The target is a cyclic nucleotide-binding domain-containing protein from Chromatiales.

Target sequence: MENAENMKTLALMGDGESYRDTLCSMIESVPMFSDLSRPEVQLLAGYVRAYEAKKDAVIFKEGDKGMFMCIVSTGRVNILKEGQDREQKRVATVRPGKSLGEMSLLDELPYSATAVAQEDAELLLLTRMNFERLSSEQPELCNALMRQIARLMSLRLRQTTGVLLDYLSGDK

Starting minibinder sequence: SEKKELAIVLAFYFVFDGDWKYLAEQAKKVLEENGNEEYLKIIEEIEEKGDEDKLIEALREMIRQ

Predicted structure:
């Protein structure tokens, strides 16, 4: 069951057969899904939904239970974290093609940051419930998706570790 | 410090797979606040050319400094 309170600021863009072609086109435009065949895109379309977030809409909040991940199809999303002074600080802006909230979907820990639409945005959402359905009903597709997410996380970790080493090397 | 602030900005960029234009904006803010006009001009030139890879390398060199 989706958590309706976490999605109050998001509007479903469409559903049913008449929207399916649009949804498939959105999926095909996402780099993470670029290796999927047309049949695989059709299958994935049964598990993801397209939502609109108006400018300044809160997509999810740091500390909230991770009930979905999303991918930015259009627009930009600001990433905020609460600092030691309890003020929200923008730590990044995310552009189309990038994923949000995937860690919380996978490890079941709270969202690590707040995501807010910088401008009107279109998002592809994969809820926890539909992720579980995907895993059980389409295990090979789910495995392919998990591999892509793991590659992304591995790259982020390597890049971040490199920055830490640069800083430590400069201080010696 | 300038080096520490640049490292934090670049680390968040990698952690969240962020937009390089925002990275450039944040880096320039750090450099402006620290009065480092030489580095600021370097970042501005790279930003004008739109070269994300060079932006990252320049920031890493400034951090390793």
């Amino acid at each position: 069951m989706e958590n309706a309170e976490n999605m109050k600021t998001l509007a479903l863009m469409g559903d049913g057969e008449s929207y399916r072609d649009t949804l498939c086109s959105m999926i095909e435009s996402v780099p993470m899904f670029s290796d999927l065949s047309r049949p695989e895109v059709q299958l994935l379309a049964g598990y993801v939904r397209a939502y609109e977030a108006k400018k300044d809409a809160v997509i999810f909040k740091e500390g909230d239970k991770g009930m979905f991940m999303c991918i930015v199809s259009t627009g930009r999303v600001n990433i905020l974290k609460e600092g030691q002074d309890r003020e929200q600080k923008r730590v990044a802006t995310v552009r189309p093609g990038k994923s949000l909230g995937e860690m919380s979907l996978l490890d079941e820990l709270p969202y690590s940051a707040t995501a807010v639409a910088q401008e009107d945005a279109e998002l592809l959402l994969l809820t926890r419930m539909n992720f579980e359905r995907l895993s059980s009903e389409q295990p090979e597709l789910c495995n392919a998706l998990m591999r892509q997410i793991a590659r992304l996380m591995s790259l982020r970790l390597r890049q971040t570790t490199g920055v830490l080493l640069d800083y430590l090397s400069g201080d010696k | 410090s300038e080096k520490k602030e640049l490292a934090i900005v670049l680390a968040f960029y990698f952690v969240f797979d962020g937009d390089w234009k925002y990275l450039a904006e944040q880096a320039k803010k750090v450099l402006e606040e620290n009065g480092n006009e030489e580095y600021l001009k370097i970042i501005e030139e790279i930003e004008e050319k739109g070269d994300e890879d060079k932006l990252i390398e320049a920031l890493r060199e400034m951090i390793r400094q």

All structures and changes in binding described here are computational predictions, not measurements.

## Design 1: positions 14 and 22

Mutating the binder's phenylalanine 14 to glutamine and tyrosine 22 to arginine gives a design that ranks far worse than the start. Originally, Phe14 in helix 1 rests against the target's helical Gln159 and Val163, while Tyr22 in helix 2 covers strand residues Arg90, Ala92 and Thr93 and hydrogen-bonds to Arg90. The mutant cannot be placed reliably on the target, and either change could be responsible. The starting sequence remains the working design.

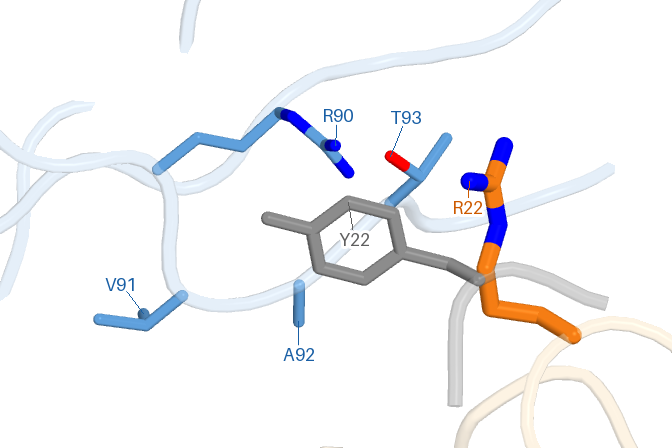
Tyrosine 22 to arginine beside target Arg90, Val91, Ala92 and Thr93, with the old side chain gray, the new one orange and target residues blue. Each close-up shows one of several predicted models, with close polar atoms joined by dashes; the text counts only contacts that most of the models share.

## Design 2: positions 4 and 12

Lysine 4 to isoleucine with phenylalanine 12 to leucine, both in helix 1, is predicted to be harmful. Ile4 touches target Tyr167 as the lysine does. Leu12 keeps the phenylalanine's contact with target Val91 but no longer reaches Lys81, and binder Asp17 gains a contact with target Arg156. These small shifts do not clearly explain the decline, and neither mutation is kept.

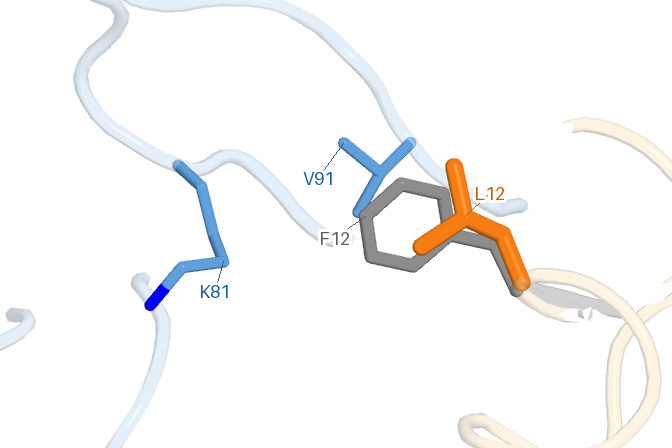
Phenylalanine 12 to leucine, with target Lys81 and Val91.

## Design 3: positions 10 and 60

With leucine 10 to asparagine and arginine 60 to phenylalanine, the design ranks far worse and is dropped. In the working design, Leu10 lies against target Val163, and Arg60 in helix 4 forms a salt bridge with target Asp166. No dependable binding arrangement emerges for the mutant, plausibly because it gives up both a hydrophobic contact and a charge pair along the same target helix.

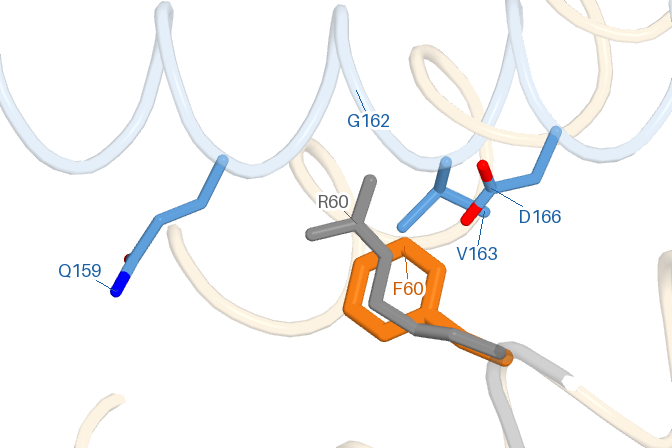
Arginine 60 to phenylalanine, overlaid on the working design's pose, with target Gln159, Gly162, Val163 and Asp166.

## Design 4: positions 22 and 25

Combining tyrosine 22 to arginine with glutamate 25 to isoleucine is predicted to be very harmful. Both original residues engage target Arg90, Glu25 through a salt bridge. The mutant's placement is uncertain, but adding a positive charge near Arg90 while removing its acidic partner could cause repulsion. The pair is discarded.

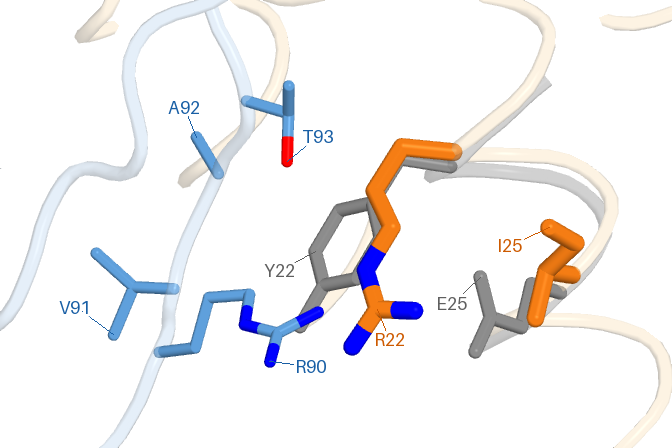
Tyrosine 22 to arginine and glutamate 25 to isoleucine, with target Arg90 through Thr93.

## Design 5: positions 26 and 63

Glutamine 26 to aspartate plus isoleucine 63 to arginine ranks much worse. Gln26 in helix 2 has no consistent target contact at this stage, whereas Ile63 in helix 4 sits against target Asp166 and Tyr167. Losing that compact hydrophobic side chain is the likelier cause, though there is no trustworthy model of the mutant complex to check. The working design stays unchanged.

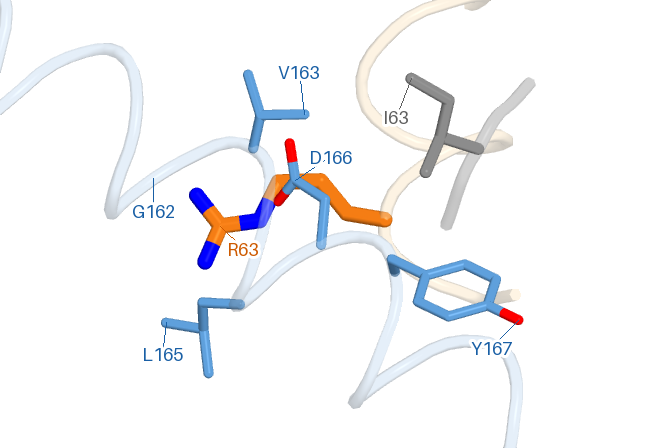
Isoleucine 63 to arginine, overlaid on the working design's pose, with target residues including Asp166 and Tyr167.

## Design 6: position 11

Alanine 11 to threonine, in helix 1, ranks better. Like the alanine, Thr11 only grazes target Thr160 and Val163, and the differences appear elsewhere. Binder Val15 trades its contact with target Thr160 for a backbone hydrogen bond to Arg156, and binder Arg60 now touches target Gly162. The larger, branched side chain may subtly change how the helices settle together. This becomes the working design.

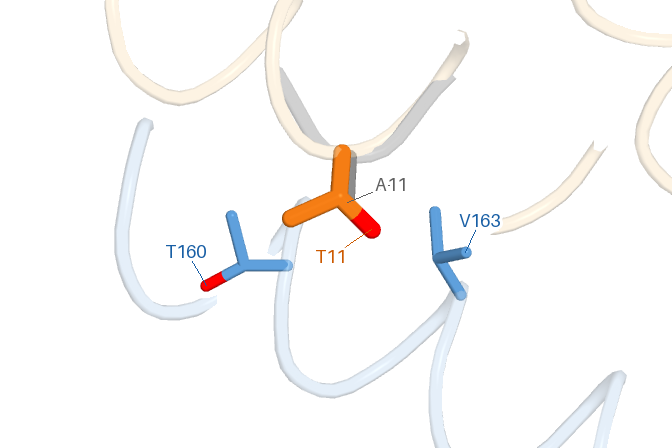
Alanine 11 to threonine, with target Thr160 and Val163.

## Design 7: positions 3 and 7

Changing lysine 3 to arginine and alanine 7 to aspartate is predicted to be strongly harmful. Lys3 and Ala7, a turn apart in helix 1, both lean on target Tyr167, and Lys3 also hydrogen-bonds to the backbone of target Gly170. The mutant finds no convincing position. Aspartate is a reasonable suspect, since burying a carboxylate against an aromatic ring costs it favorable interactions with water. The design is set aside.

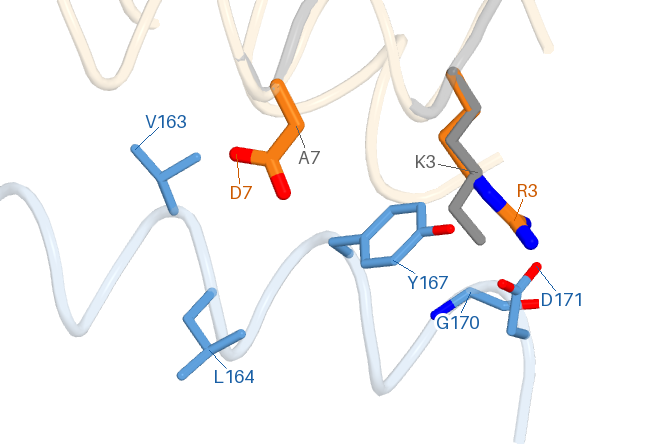
Lysine 3 to arginine and alanine 7 to aspartate, overlaid on the working design's pose, with target residues including Tyr167, Gly170 and Asp171.

## Design 8: positions 3 and 16

Lysine 3 to arginine with phenylalanine 16 to tyrosine is predicted to be helpful. Arg3 lies along target Tyr167 and Gly170, hydrogen-bonding to the backbone of Tyr167 rather than Gly170. Tyr16 in helix 1 keeps the phenylalanine's place in the hydrophobic patch of target Ile79, Val91, Ala92 and Ala113. Binder Thr11 now settles against target Thr160, while binder Arg60 loses its contact with target Gly162.

Both mutations preserve the basic chemistry of their sites, and their contributions cannot be separated. Both join the working design, which strengthens the suspicion that Asp7 is the problem in design 7.

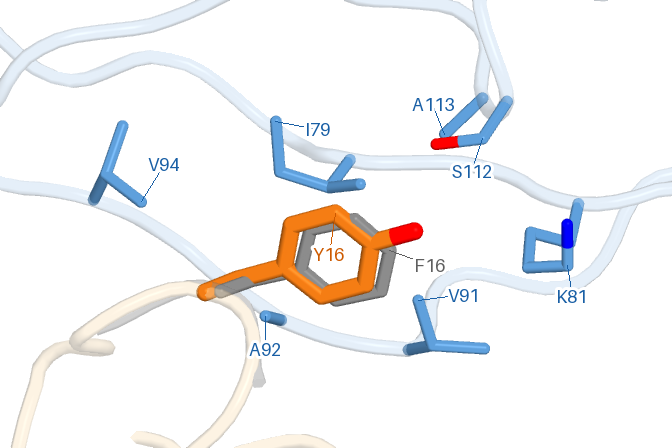
Phenylalanine 16 to tyrosine, with target residues including Ile79, Val91, Ala92 and Ala113.

## Design 9: positions 16 and 17

The design carrying tyrosine 16 to tryptophan and aspartate 17 to alanine ranks worse. Trp16 stays in the hydrophobic patch but exchanges target Val91 for Leu100. In the following loop, Ala17 still touches target Lys98 but cannot form the aspartate's salt bridge. The bulkier ring, the lost charge pair or both may outweigh gains elsewhere, including a backbone hydrogen bond from binder Gly18 to target Arg95. Tyr16 and Asp17 stay.

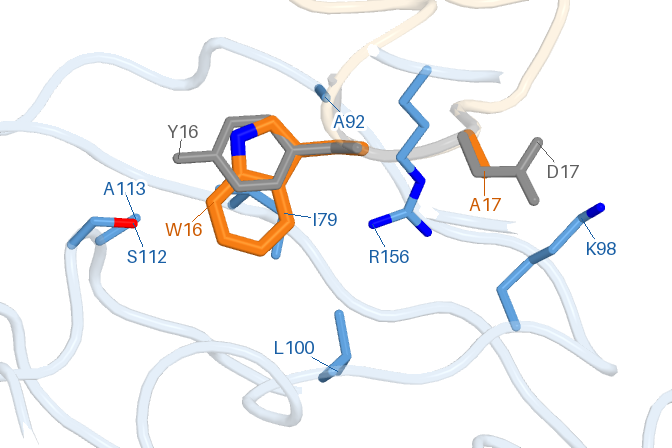
Tyrosine 16 to tryptophan and aspartate 17 to alanine, with target residues including Ile79, Ala92, Lys98 and Leu100.

## Design 10: positions 12 and 22

Phenylalanine 12 to glutamine together with tyrosine 22 to valine ranks better. Gln12 retains contact with target Val91 but not Lys81. Val22 touches only target Arg90, giving up the tyrosine's hydrogen bonds and its reach to Ala92 and Thr93, while binder Glu25 regains its salt bridge with Arg90.

The smaller valine may leave room for that charge pair, though the contacts explain the gain only partly. Evidently neither aromatic ring is essential in the model, and both mutations enter the working design.

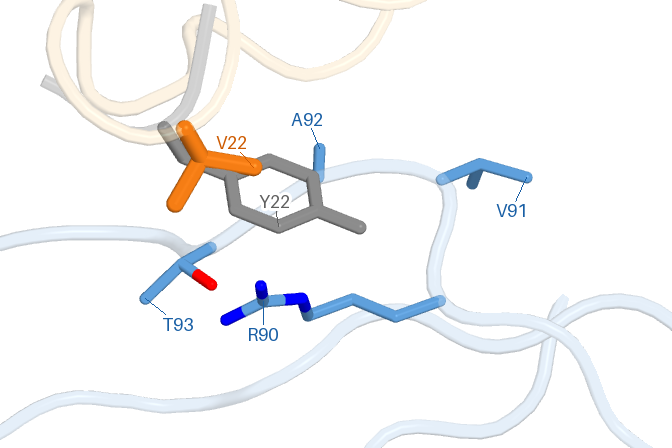
Tyrosine 22 to valine, with target Arg90 through Thr93.

## Design 11: position 4

Lysine 4 to alanine is predicted to be harmless, ranking about the same. Alanine still touches target Tyr167, suggesting that the lysine's length and charge add little here. With no clear gain, the working design keeps Lys4.

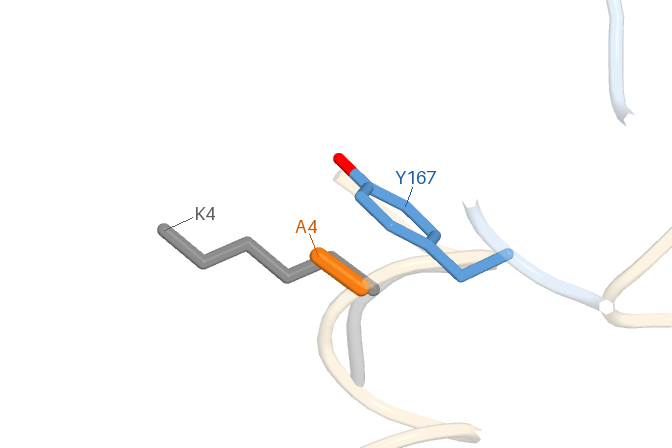
Lysine 4 to alanine, with target Tyr167.

## Design 12: position 7

Mutating alanine 7 to phenylalanine makes the design rank worse. The ring extends beyond the alanine's partner, target Tyr167, to Val163 and Leu164, but binder Thr11 loses contact with target Thr160. A large side chain here may wedge the helices apart, so reaching more of the target need not improve the fit. Ala7 is retained.

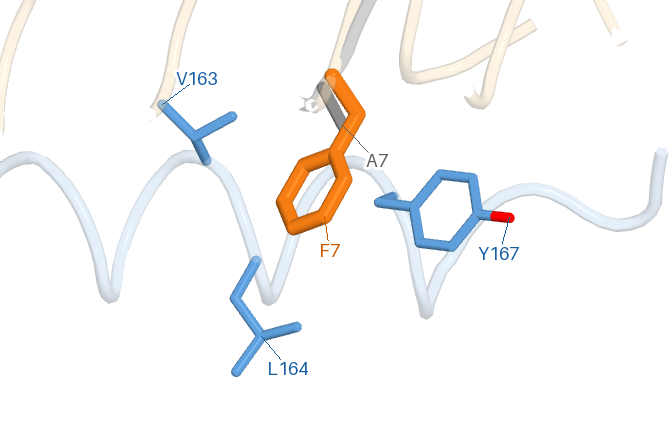
Alanine 7 to phenylalanine, with target Val163, Leu164 and Tyr167.

## Design 13: positions 3 and 10

Arginine 3 to glutamate with leucine 10 to phenylalanine is predicted to be harmful. In the working design, Arg3 now also forms a salt bridge with target Asp171. Glu3 still touches target Tyr167 but loses that bridge, the backbone hydrogen bond and the Gly170 contact. Phe10 meets target Val163 as leucine does, while binder Arg60 loses a hydrogen bond to the backbone of target Gly162. Charge reversal near Asp171 is a plausible cause, although the larger ring may contribute. Neither mutation is kept.

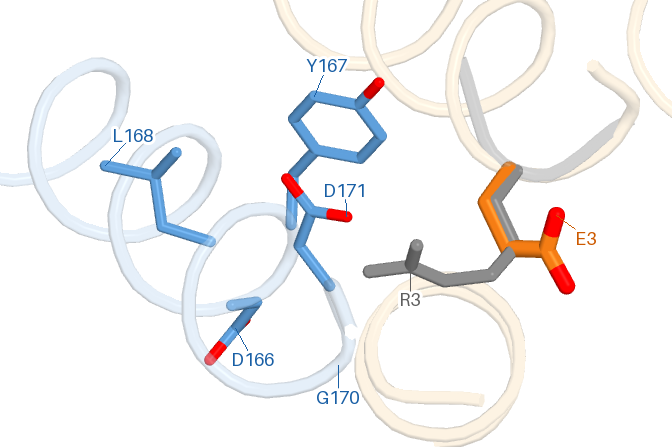
Arginine 3 to glutamate, with target residues including Tyr167, Gly170 and Asp171.

## Design 14: positions 14 and 63

With phenylalanine 14 to tyrosine and isoleucine 63 to proline, the design ranks far worse and is discarded. Tyr14 preserves the contacts with target Gln159 and Val163. Pro63, however, loses hold of target Asp166 and Tyr167, and binder Arg60 no longer packs against Asp166. Proline lacks the backbone amide hydrogen that helices rely on, so it may distort the end of helix 4.

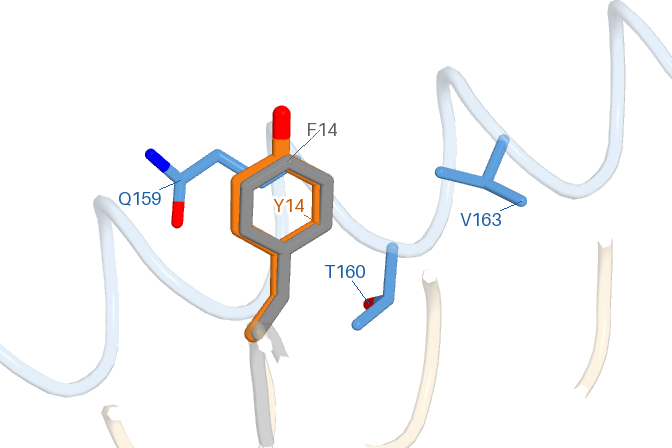
Phenylalanine 14 to tyrosine, with target Gln159, Thr160 and Val163.

## Design 15: positions 3 and 12

Pairing arginine 3 to aspartate with glutamine 12 to tryptophan ranks worse. Asp3 stays against target Tyr167 and finds a salt bridge with Lys172, but forfeits the arginine's backbone hydrogen bond and its interactions with Gly170 and Asp171. Trp12 reaches target Lys81 as well as Val91, binder Tyr16 gains a hydrogen bond to target Ser112, and binder Val22 touches target Thr93. Losing Arg3 may outweigh these additions, consistent with design 13. The working design stands.

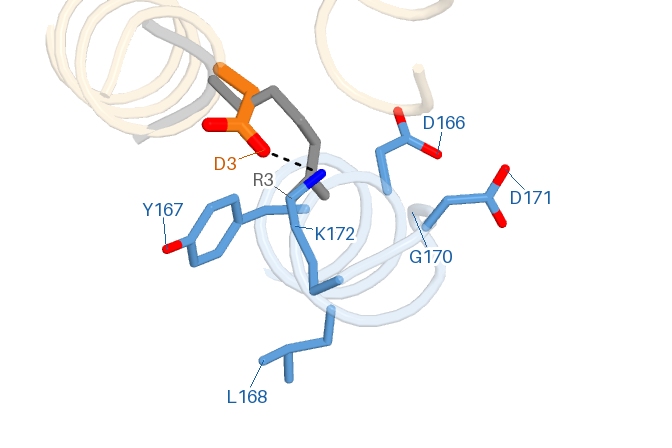
Arginine 3 to aspartate, with target residues including Tyr167, Asp171 and Lys172.

## Design 16: positions 14 and 52

Phenylalanine 14 to glutamate plus glutamate 52 to leucine is predicted to be very harmful. Glu14 touches target Gln159 but loses Val163, and binder Thr11 comes away from target Thr160. In helix 4, Glu52 only brushes target Arg95, and Leu52 has no lasting contact. The likelier cause is therefore a charge replacing the ring beside nonpolar Val163. Both mutations are dropped.

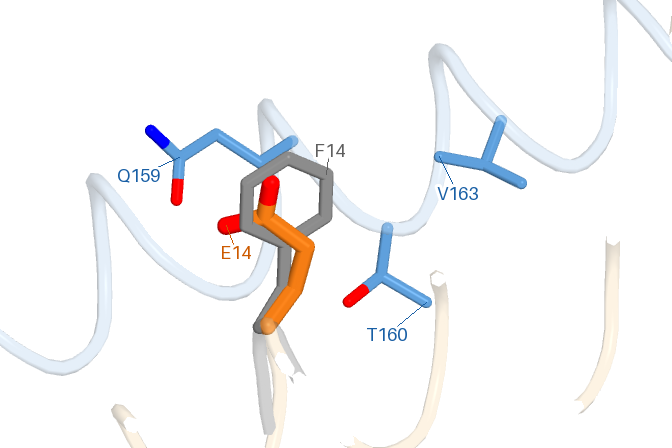
Phenylalanine 14 to glutamate, with target Gln159, Thr160 and Val163.

## Design 17: positions 10 and 14

Changing leucine 10 to lysine and phenylalanine 14 to isoleucine gives a design that ranks much worse. Leu10 and Phe14 both cover target Val163, and without them the model cannot position the binder with confidence. A charged lysine and a shorter, branched isoleucine probably make a poorer hydrophobic cover, and neither is adopted.

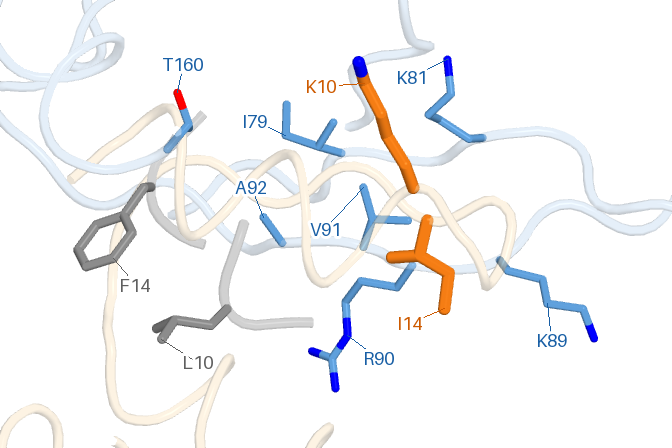
Leucine 10 to lysine and phenylalanine 14 to isoleucine, overlaid on the working design's pose, with target residues including Ile79, Lys81, Val91 and Thr160.

## What the predictions favor

Design 10 is the best overall, ranking far better than the start with a confidently predicted interface. It carries lysine 3 to arginine, alanine 11 to threonine, phenylalanine 12 to glutamine, phenylalanine 16 to tyrosine and tyrosine 22 to valine.

Final sequence: SERKELAIVLTQYFVYDGDWKVLAEQAKKVLEENGNEEYLKIIEEIEEKGDEDKLIEALREMIRQ

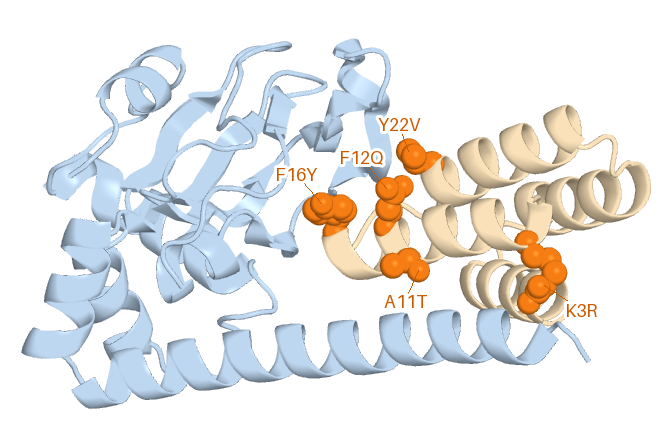
The final complex, with the target pale blue, the binder pale orange and side chains that differ from the start as orange spheres.

Along the target helix bearing Thr160, Val163 and Tyr167, the predictions favor a closely fitted, largely nonpolar binder face: small Ala7, Thr11, and hydrophobic Leu10, Phe14 and Ile63. Against the target's patch around Ile79 and Ala92, they favor an aromatic ring of tyrosine's size at binder position 16. Positions 12 and 22 do not need rings, and position 4 tolerates alanine.

Around these contacts, the favored design matches charges: binder Arg3 with target Asp171, Arg60 and Arg64 with target Asp166, Asp17 with target Lys98, Asp19 with target Arg76, and Glu25 with target Arg90. Asp19 and Arg64 are never mutated, so their importance is inferred from contacts alone.

The predictions disfavor acidic residues at binder position 3, bulk or charge at 7, polar or charged replacements for Leu10, glutamine or glutamate at 14, arginine at 22, and proline or arginine at 63. Only the benefit of Thr11, the tolerance of Ala4 and the cost of Phe7 come from single mutations; the other preferences are inferred from pairs and are less certain.